The target was a sulfite reductase from unclassified Desulfobacterales, possibly just one domain of the protein. Its site was a largely helical surface mixing hydrophobic side chains with lysines and an arginine.

Target sequence: MPTVEYEGKTFTVDEDGFIDNFENWSPEWVRYVKTVEGIEELNDEHHKCVDFLQEYYKKNGIAPMVRVFSKVTGYKLKHIYELFPSGPGKGACKMAGLPKPTGCV

Starting antibody Fv: VH: EVQLQQSGAELVRPGALVKLSCKASGFNLKNIILHWVKQRPEQGLEWIGWIYSPEYLPIYDPRFRGKASITADTSSNTAYLQLSSLTSEDAAVYYCATDIGSGTNALEYWGQGTTLTVSA VL: DIQMTQSPSSLFASLGGKVTITCKASQDVGVFVAWFQHKPGKGPRLLIHYASTKRPGIPSRFSGSGSGRDYSFSISNLEPEDIATYYCLQFSDGDTFGGGTKLEIK

Predicted complex (target, then binder):
């Protein structure tokens, strides 16, 4: 299992760089993903997205489909890609500490 | 294998109500967006709406509000399109479609279509 | 709210030729455009998504391009099996199909 060390914290990740356990998420993880995504500064919109994704995941046990993410936050897909260069799944869900998005078997 | 199997052709009278079905196999409809699309012979494809069960209300194109009602039953893995107050304008082929959450965000998988005929 | 204006509404072309179909969005839809092939009696087939990305198994003679509001779809080396109606779809905000282009080959 690959590992990442950042700001004194160690995270176990899958082959796509997603954290292996949501409960290991921390602010250090957010800053690590920010650097990997090339985001200069996180703003209120980034935090709104991460908060929504975590709340959704805590309630439902899975990541939302990307169109649901877009509809509930009110952000168009294009804008979510502007906020997270790797998109809502590989970018935003990764930053939120969610498992890699899957919609079906 | 991912499949969407739609119910058979319908012949109905004006003013009636019809309920079309779309059964999913190879994946679970729970937490998957399923779309409905209308195709009239000379009008092309028209997006009707989608459903994302179980906690969210269906989303409709404004032109179909009051006409269409989209529901889903996760226990039978089946989505439904109900059309009310039928007129000749509702005669069409109706498709269900989904992207199964694969990240394409387009309508990747389609049912075979259900032909609806409205006759007096 | 977003409109997709597809042109032309119909085409006649020769085997081995090339055709180009365009769609113009009423506002910037980025890469969130898909192209479909629809033959009678079958469900539509997704050919291209994200404006230019071909689905697995789609022949190289199909292509898509564009950004912003202006999108193109082309078929080169036309074959009889390409007789179909083609549609663009924007999926940036809701879903909106273009009016379609009926392709006939002589």
């Amino acid at each position: 299992m690959p590992t990442v060390e950042y700001e004194g914290k160690t995270f176990t990740v899958d082959e796509d760089g997603f954290i292996d356990n949501f409960e290991n998420w921390s602010p250090e993880w957010v800053r690590y993903v920010k650097t990997v995504e090339g985001i200069e500064e996180l703003n209120d919109e980034h935090h709104k997205c991460v908060d929504f994704l975590q709340e959704y995941y805590k309630k439902n046990g899975i990541a939302p489909m990307v169109r649901v993410f877009s509809k509930v936050t009110g952000y168009k897909l294009k804008h979510i890609y502007e906020l997270f260069p790797s998109g809502p799944g590989k970018g935003a869900c990764k930053m939120a500490g969610l498992p890699k998005p899957t919609g079906c078997v | 294998e991912v499949q969407l199997q739609q119910s058979g052709a319908e012949l109905v009278r004006p003013g009636a109500l019809v309920k079309l079905s779309c059964k999913a196999s190879g994946f679970n409809l729970k937490n998957i967006i399923l779309h409905w699309v209308k195709q009239r012979p000379e009008q092309g494809l028209e997006w009707i709406g989608w459903i994302y069960s179980p906690e969210y209300l269906p989303i409709y194109d404004p032109r179909f509000r009051g006409k269409a009602s989209i529901t889903a039953d996760t226990s039978s893995n089946t989505a439904y399109l109900q059309l009310s107050s039928l007129t000749s304008e509702d005669a069409a082929v109706y498709y269900c479609a989904t992207d199964i959450g694969s990240g394409t965000n387009a309508l990747e998988y389609w049912g075979q279509g259900t032909t609806l005929t409205v006759s007096a | 709210d977003i409109q997709m204006t597809q042109s032309p509404s119909s085409l006649f072309a020769s085997l081995g030729g090339k055709v180009t179909i365009t769609c113009k969005a009423s506002q910037d839809v980025g890469v969130f455009v898909a192209w479909f092939q629809h033959k009678p009696g079958k469900g539509p087939r997704l050919l291209i998504h994200y404006a230019s990305t071909k689905r697995p198994g789609i022949p190289s003679r199909f292509s898509g391009s564009g950004s912003g509001r202006d999108y193109s779809f082309s078929i080169s080396n036309l074959e009889p099996e390409d007789i179909a109606t083609y549609y663009c779809l924007q999926f940036s905000d809701g879903d909106t199909f273009g009016g379609g282009t009926k392709l006939e080959i002589k």

All structures and binding outcomes here were computed, and none was measured. Numbering runs sequentially along each chain. Binder residues are marked VH or VL, and unmarked residues belong to the target.

In the starting design, which was the first running best, VH covered Y56, I62, M65, R67, V68 and K71. VL lay against K76, L77, K78 and Y81, and also reached R67.

Step 1 made the changes VH F27->M and VL Y50->Q. The phenylalanine had no steady target contact, and the tyrosine only grazed Y81. The pair was predicted to leave binding about as it was, and was not kept. Neither new residue engaged the target. Elsewhere, VH D99 gained a salt bridge to R67, while VH N31 lost I62 and VH N105 lost its backbone hydrogen bond to R67, shifts that may have offset each other.

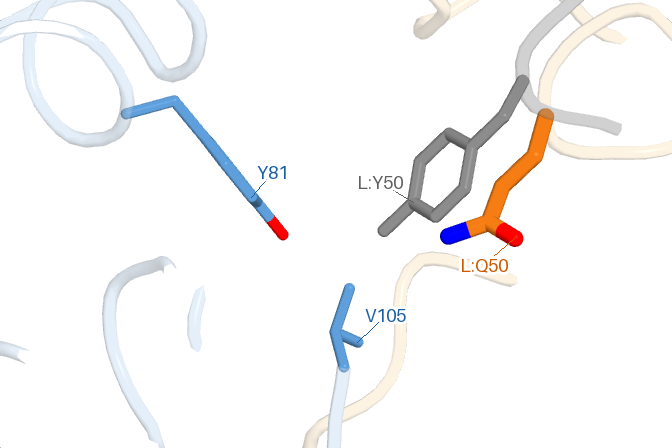
VL Y50->Q near Y81 and V105, with the old side chain gray, the new one orange and target residues blue, as in all close-ups. These views use one predicted model apiece and draw its polar contacts as dashes; the text goes by what most predictions agree on, which may be fewer bonds.

Step 2 tried VH Y56->G and VL V31->K. The tyrosine brushed the target's own Y56, and the valine made no lasting contact. The variant was expected to roughly keep the affinity of the running best, which stayed in place. Neither replacement held on to the target, so both positions seemed peripheral in this pose.

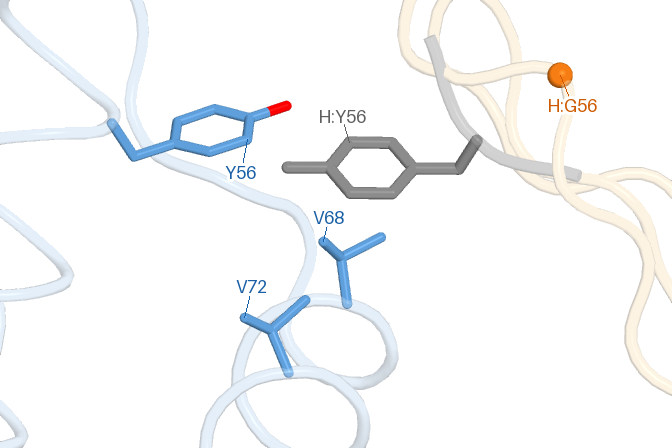
VH Y56->G with target Y56, V68 and V72.

Step 3 combined VH I33->Q with VL D93->P. The isoleucine sat against M65, R67 and V68, and the aspartate against K76. In predicted binding, the running best had a large advantage. The variant could not be placed with confidence. Glutamine may have been too polar for that greasy patch, while proline removed a charge beside a lysine and could have strained CDR-L3.

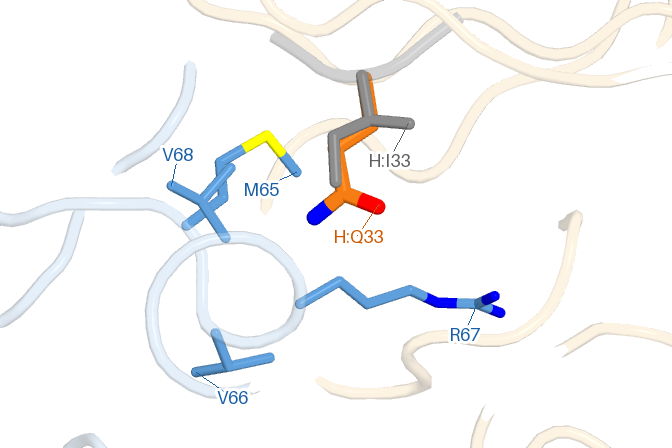
VH I33->Q laid onto the earlier pose, with M65, V66, R67 and V68.

Step 4 introduced VL D28->Y and VL D95->Y. These aspartates formed salt bridges with K78 and R67, respectively. According to the prediction, the variant bound far worse than the running best. No reliable pose emerged. Replacing small acids with bulky neutral rings probably suited this basic surface poorly, though the cost could not be divided between them.

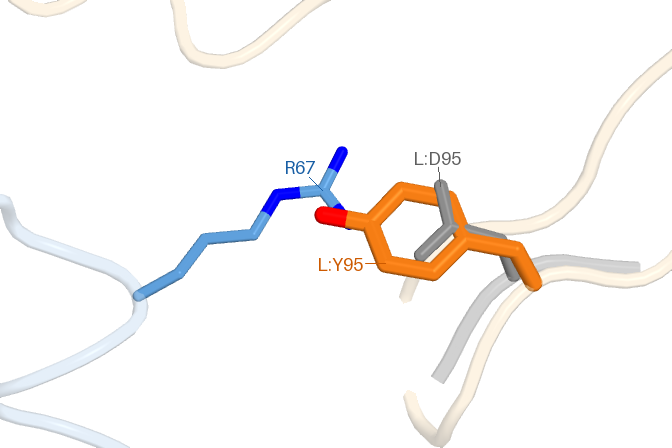
VL D95->Y laid onto the earlier pose, with R67.

Step 5 made VL Q27->L and VL D93->V. Both old residues met K76, the glutamine through a hydrogen bond. The changes greatly weakened modelled binding. The complex was too uncertain to read contacts from, but neither hydrocarbon side chain could have offered the lysine a polar partner.

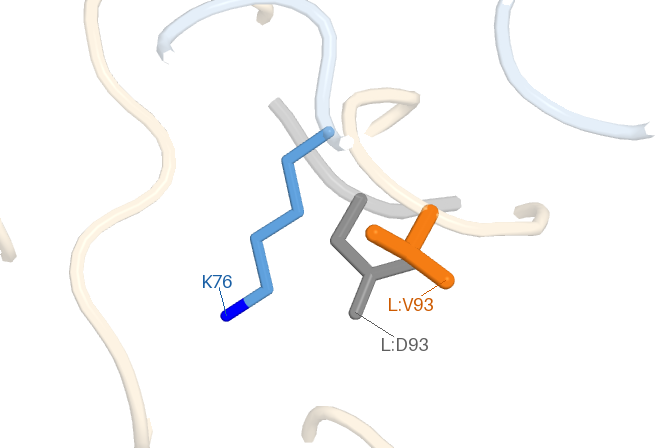
VL D93->V with K76.

Step 6 paired VH I33->E with VH N105->M. The isoleucine contacted M65, R67 and V68, and the asparagine's backbone hydrogen-bonded to R67. The variant was predicted to lose affinity. Its pose was also unresolved. Glutamate might complement R67, but from this position it would presumably bury a charge against M65 and V68. The methionine's share was unknown.

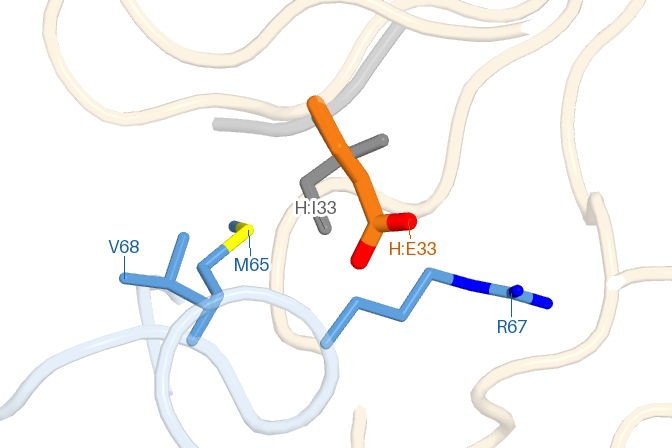
VH I33->E with M65, R67 and V68.

Step 7 tried VL G30->F and VL F32->Y. The glycine lay at the edge of K78, while the phenylalanine rested on L77, K78 and Y81. Against the running best, the computed advantage went to the variant, and both changes were carried forward.

The pose shifted. VL F30 took over L77, K78 and Y81, and VL Y32 settled against V66, L77 and V105. VH H35 reached R67, VH D99 reached M65, and VH N31 traded I62 for a hydrogen bond to N60. The VL Q27 hydrogen bond to K76 and the VL D28 salt bridge to K78 were lost. Broader aromatic cover of this hydrophobic patch probably outweighed those losses.

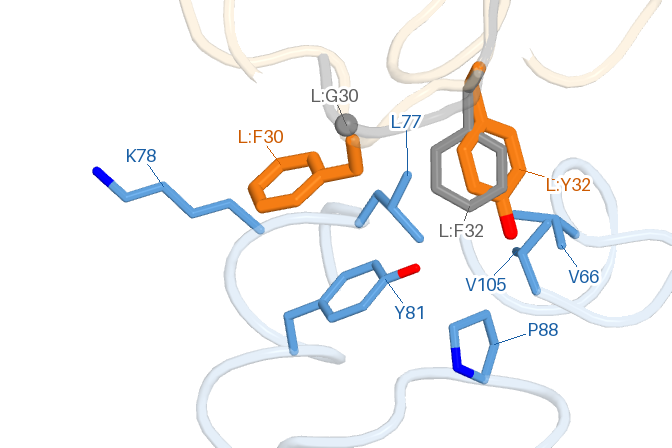
VL G30->F and VL F32->Y, with the old binder laid onto the new pose, beside V66, L77, K78, Y81, P88 and V105.

Step 8 introduced VH L57->M and VL D95->E. The leucine skimmed K71, and the aspartate formed a salt bridge with R67. The model had the variant binding worse than the new running best. Yet the methionine still skimmed K71, and the glutamate kept the bridge while also leaning on R67. The contacts did not explain the loss.

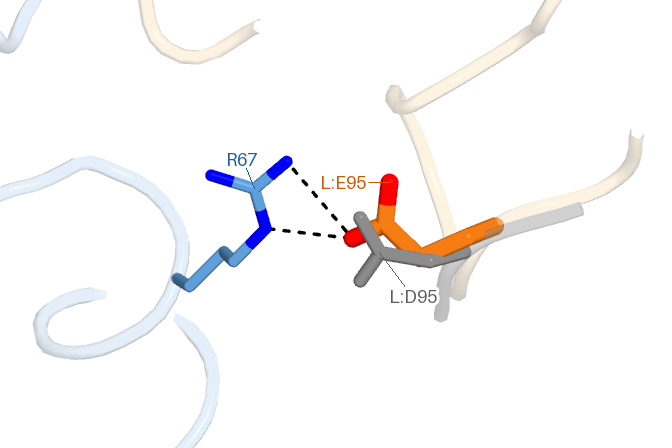
VL D95->E with R67.

Step 9 made VL Y50->F and VL D93->I. In the shifted pose, the tyrosine touched V105 and the aspartate had a salt bridge to K76. Predicted binding weakened sharply, and no trustworthy pose was found. Losing the bridge seemed the likelier cause, since every variant replacing VL D93 had fared badly, although always alongside another change.

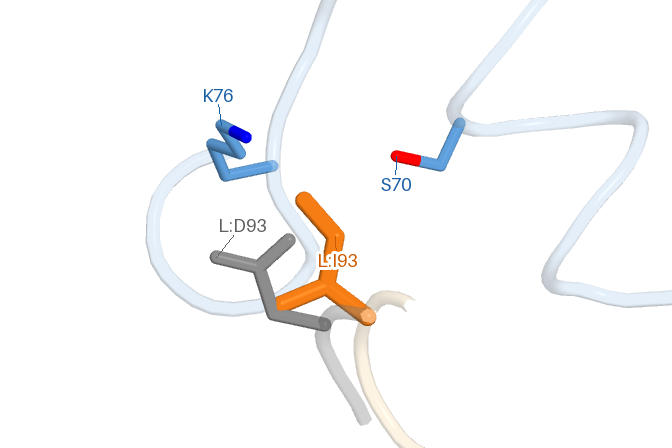
VL D93->I laid onto the earlier pose, with S70 and K76.

Step 10 combined VH H35->Y and VH Y52->M. The histidine lay against R67, while the tyrosine hydrogen-bonded to target Y56 and touched V68. The variant was expected to lose affinity. VH Y35 added a hydrogen bond to R67, and VH M52 contacted Y56 and V68 without one. VH E55 reached K59 and VH Y56 reached V72, but VH I33 lost R67. The missing hydroxyl at VH 52, or crowding around the arginine, may have outweighed the gains.

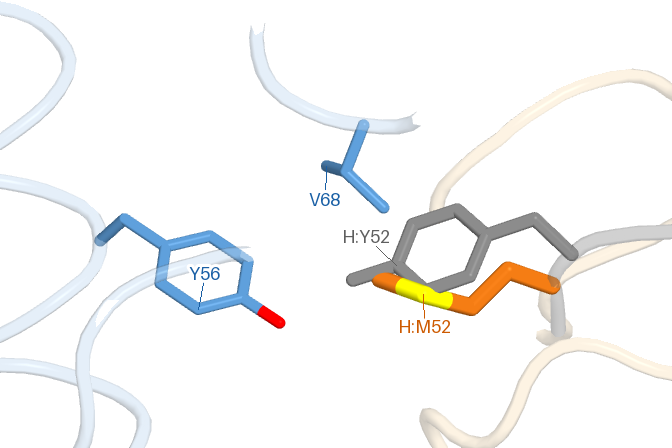
VH Y52->M with target Y56 and V68.

Step 11 tried VL F91->P and VL D95->E. Both old residues engaged R67, one by packing and the other by a salt bridge. The predicted comparison strongly favored the running best. The variant had no dependable pose. Glutamate had preserved the bridge in step 8, so losing the ring or distorting the loop with proline plausibly added to the damage.

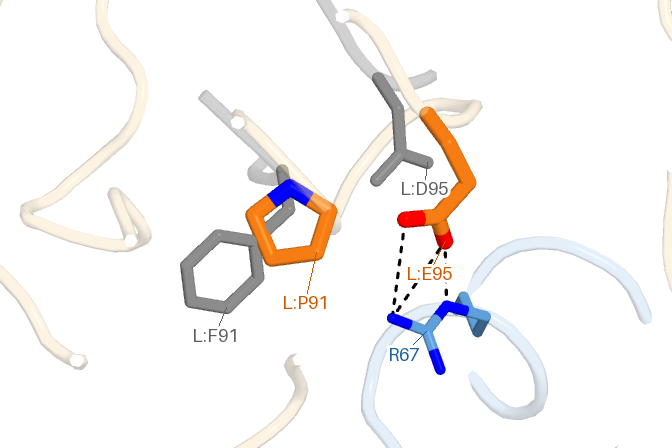
VL F91->P and VL D95->E with R67.

Step 12 paired VH S102->Y with VL Y50->M. The serine barely reached T102, and the tyrosine sat on V105. By the prediction, the variant bound worse than the running best. The methionine kept V105, while VH Y102 met I62, P101 and T102, bonding backbone to backbone with the last. VH D99 bridged to R67 and VH T104 bonded to the G103 backbone. However, VH N105 lost M65 and its hydrogen bonds to V66 and R67. The large ring may have pulled CDR-H3 away from a more valuable grip.

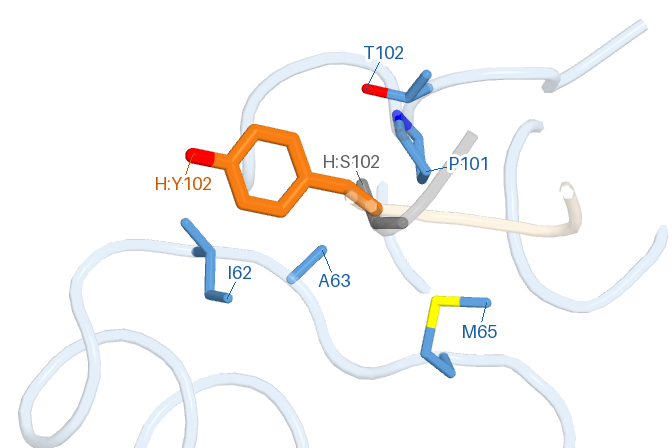
VH S102->Y with I62, A63, M65, P101 and T102.

Step 13 made VH I33->E and VL Y32->N. The isoleucine covered M65, R67 and V68, and the tyrosine covered V66, L77 and V105. Together the changes greatly weakened computed binding, leaving the pose uncertain. Both put polar groups against largely hydrophobic surfaces, a likely mismatch on each chain.

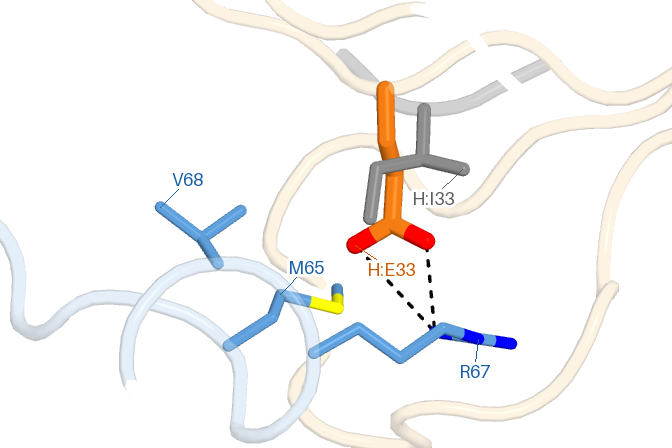
VH I33->E beside M65, R67 and V68.

Step 14 introduced VH W50->Y and VH S102->D. The tryptophan pressed against R67 and K71, and the serine grazed T102. The variant was predicted to hold about the same affinity, and was not adopted. Both replacements touched those same partners only lightly. The VH L57 backbone gained a hydrogen bond to K71, while VH N31 lost N60, VH I33 lost M65 and VH N105 lost its bond to V66. The contacts did not show why this cost so little.

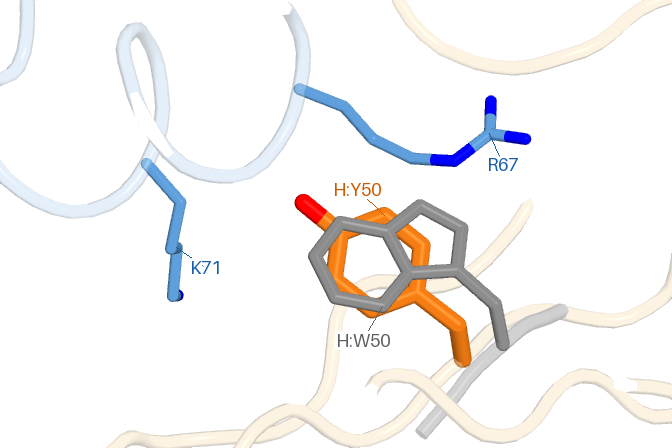
VH W50->Y with R67 and K71.

Step 15 tried VL F30->Q and VL Y32->L. Between them, the two rings covered V66, L77, K78, Y81 and V105. In modelled binding, the running best came out far ahead. The variant could not be positioned reliably. Leucine remained hydrophobic but was smaller, and glutamine was polar, so the result fit a need for broad aromatic surfaces here.

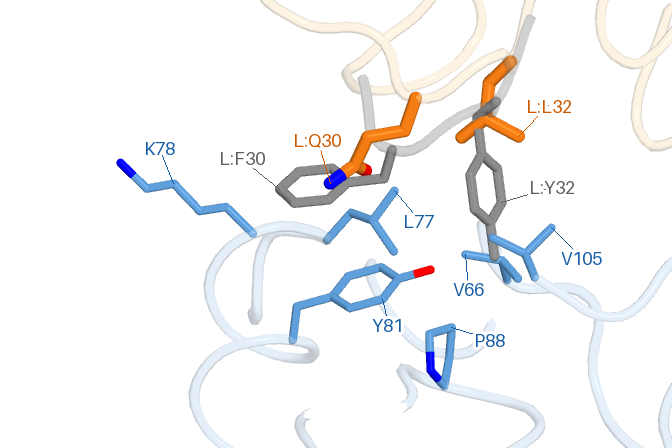
VL F30->Q and VL Y32->L with V66, L77, K78, Y81, P88 and V105.

Step 16 combined VH G101->E and VH N105->E. The glycine brushed M65. The asparagine touched M65 and hydrogen-bonded to the V66 backbone and, through its own backbone, to R67. According to the prediction, the variant bound better than the running best, and both changes were kept.

VH E105 retained those contacts and added packing on V66, a hydrogen bond to the R67 backbone and a salt bridge with R67. VH E101 still only brushed M65. VL Y50 gained G103, and VL Y32 lost V105. A carboxylate suits both backbone amides and arginine, making VH E105 the likelier contributor, though it was not tested alone.

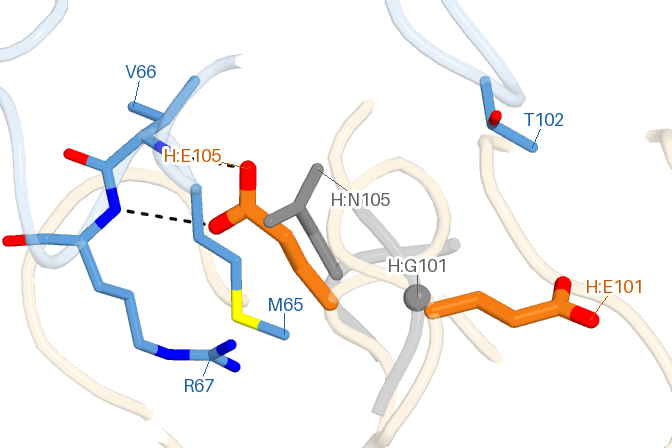
VH G101->E and VH N105->E with M65, V66, R67 and T102.

Step 17 made VH E55->Y and VH S102->G. The glutamate had no steady contact, and the serine now hydrogen-bonded to the A63 backbone. The pair strengthened predicted binding and was carried forward. VH Y55 only grazed target Y56 and K59, and VH G102 only grazed I62 and T102. However, VH E101 now hydrogen-bonded to target Y56 and rested on I62. Glycine may have let CDR-H3 settle, although the tyrosine could also have helped.

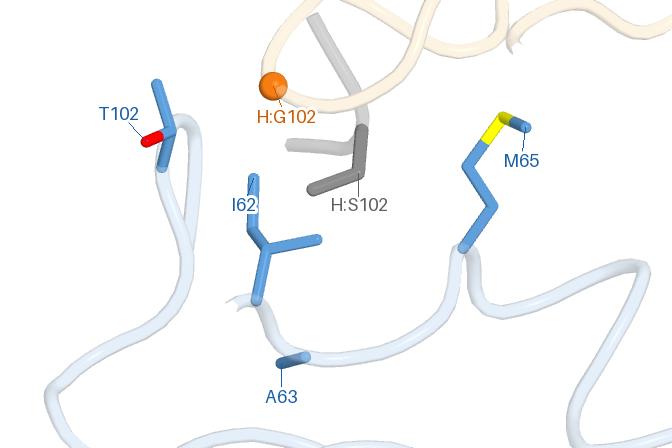
VH S102->G with I62, A63, M65 and T102.

That variant was the best overall, with a confidently modelled interface and far better predicted binding than the start. It carried VL G30->F and F32->Y, plus VH E55->Y, G101->E, S102->G and N105->E.

Final Fv: VH: EVQLQQSGAELVRPGALVKLSCKASGFNLKNIILHWVKQRPEQGLEWIGWIYSPYYLPIYDPRFRGKASITADTSSNTAYLQLSSLTSEDAAVYYCATDIEGGTEALEYWGQGTTLTVSA VL: DIQMTQSPSSLFASLGGKVTITCKASQDVFVYVAWFQHKPGKGPRLLIHYASTKRPGIPSRFSGSGSGRDYSFSISNLEPEDIATYYCLQFSDGDTFGGGTKLEIK

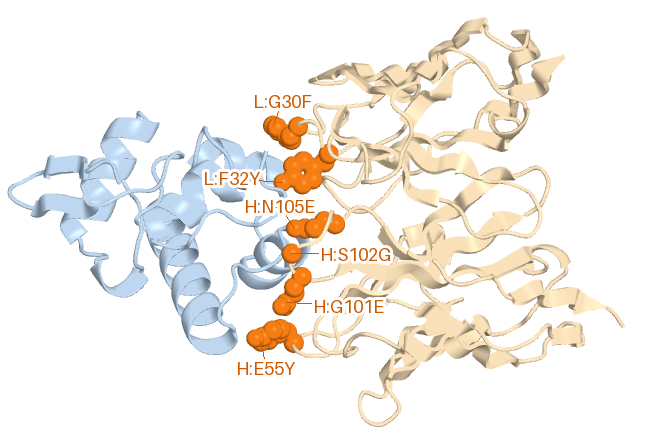
The whole final complex, with the target pale blue, the binder pale orange and side chains that differ from the start as orange spheres.

The predictions favored a binder built around M65 through V68. That meant hydrophobic VH I33 against M65 and V68, VH E105 bonding to the V66 and R67 backbone, and acids near R67, whose final salt bridges came from VH D99 and VL D95. On one flank they favored aromatic VL F30 and VL Y32 over V66, L77, K78 and Y81, with acidic VL D93 at K76. On the other, they favored hydrogen-bonding VH Y52 and VH E101 at target Y56, with a small residue at VH 102.

They argued against polar residues at VH 33, losing the CDR-L1 rings, replacing either CDR-L3 aspartate, prolines at VL 91 or 93, and bulk that might displace CDR-H3. Because every step paired two changes, these single-position preferences remained inferences.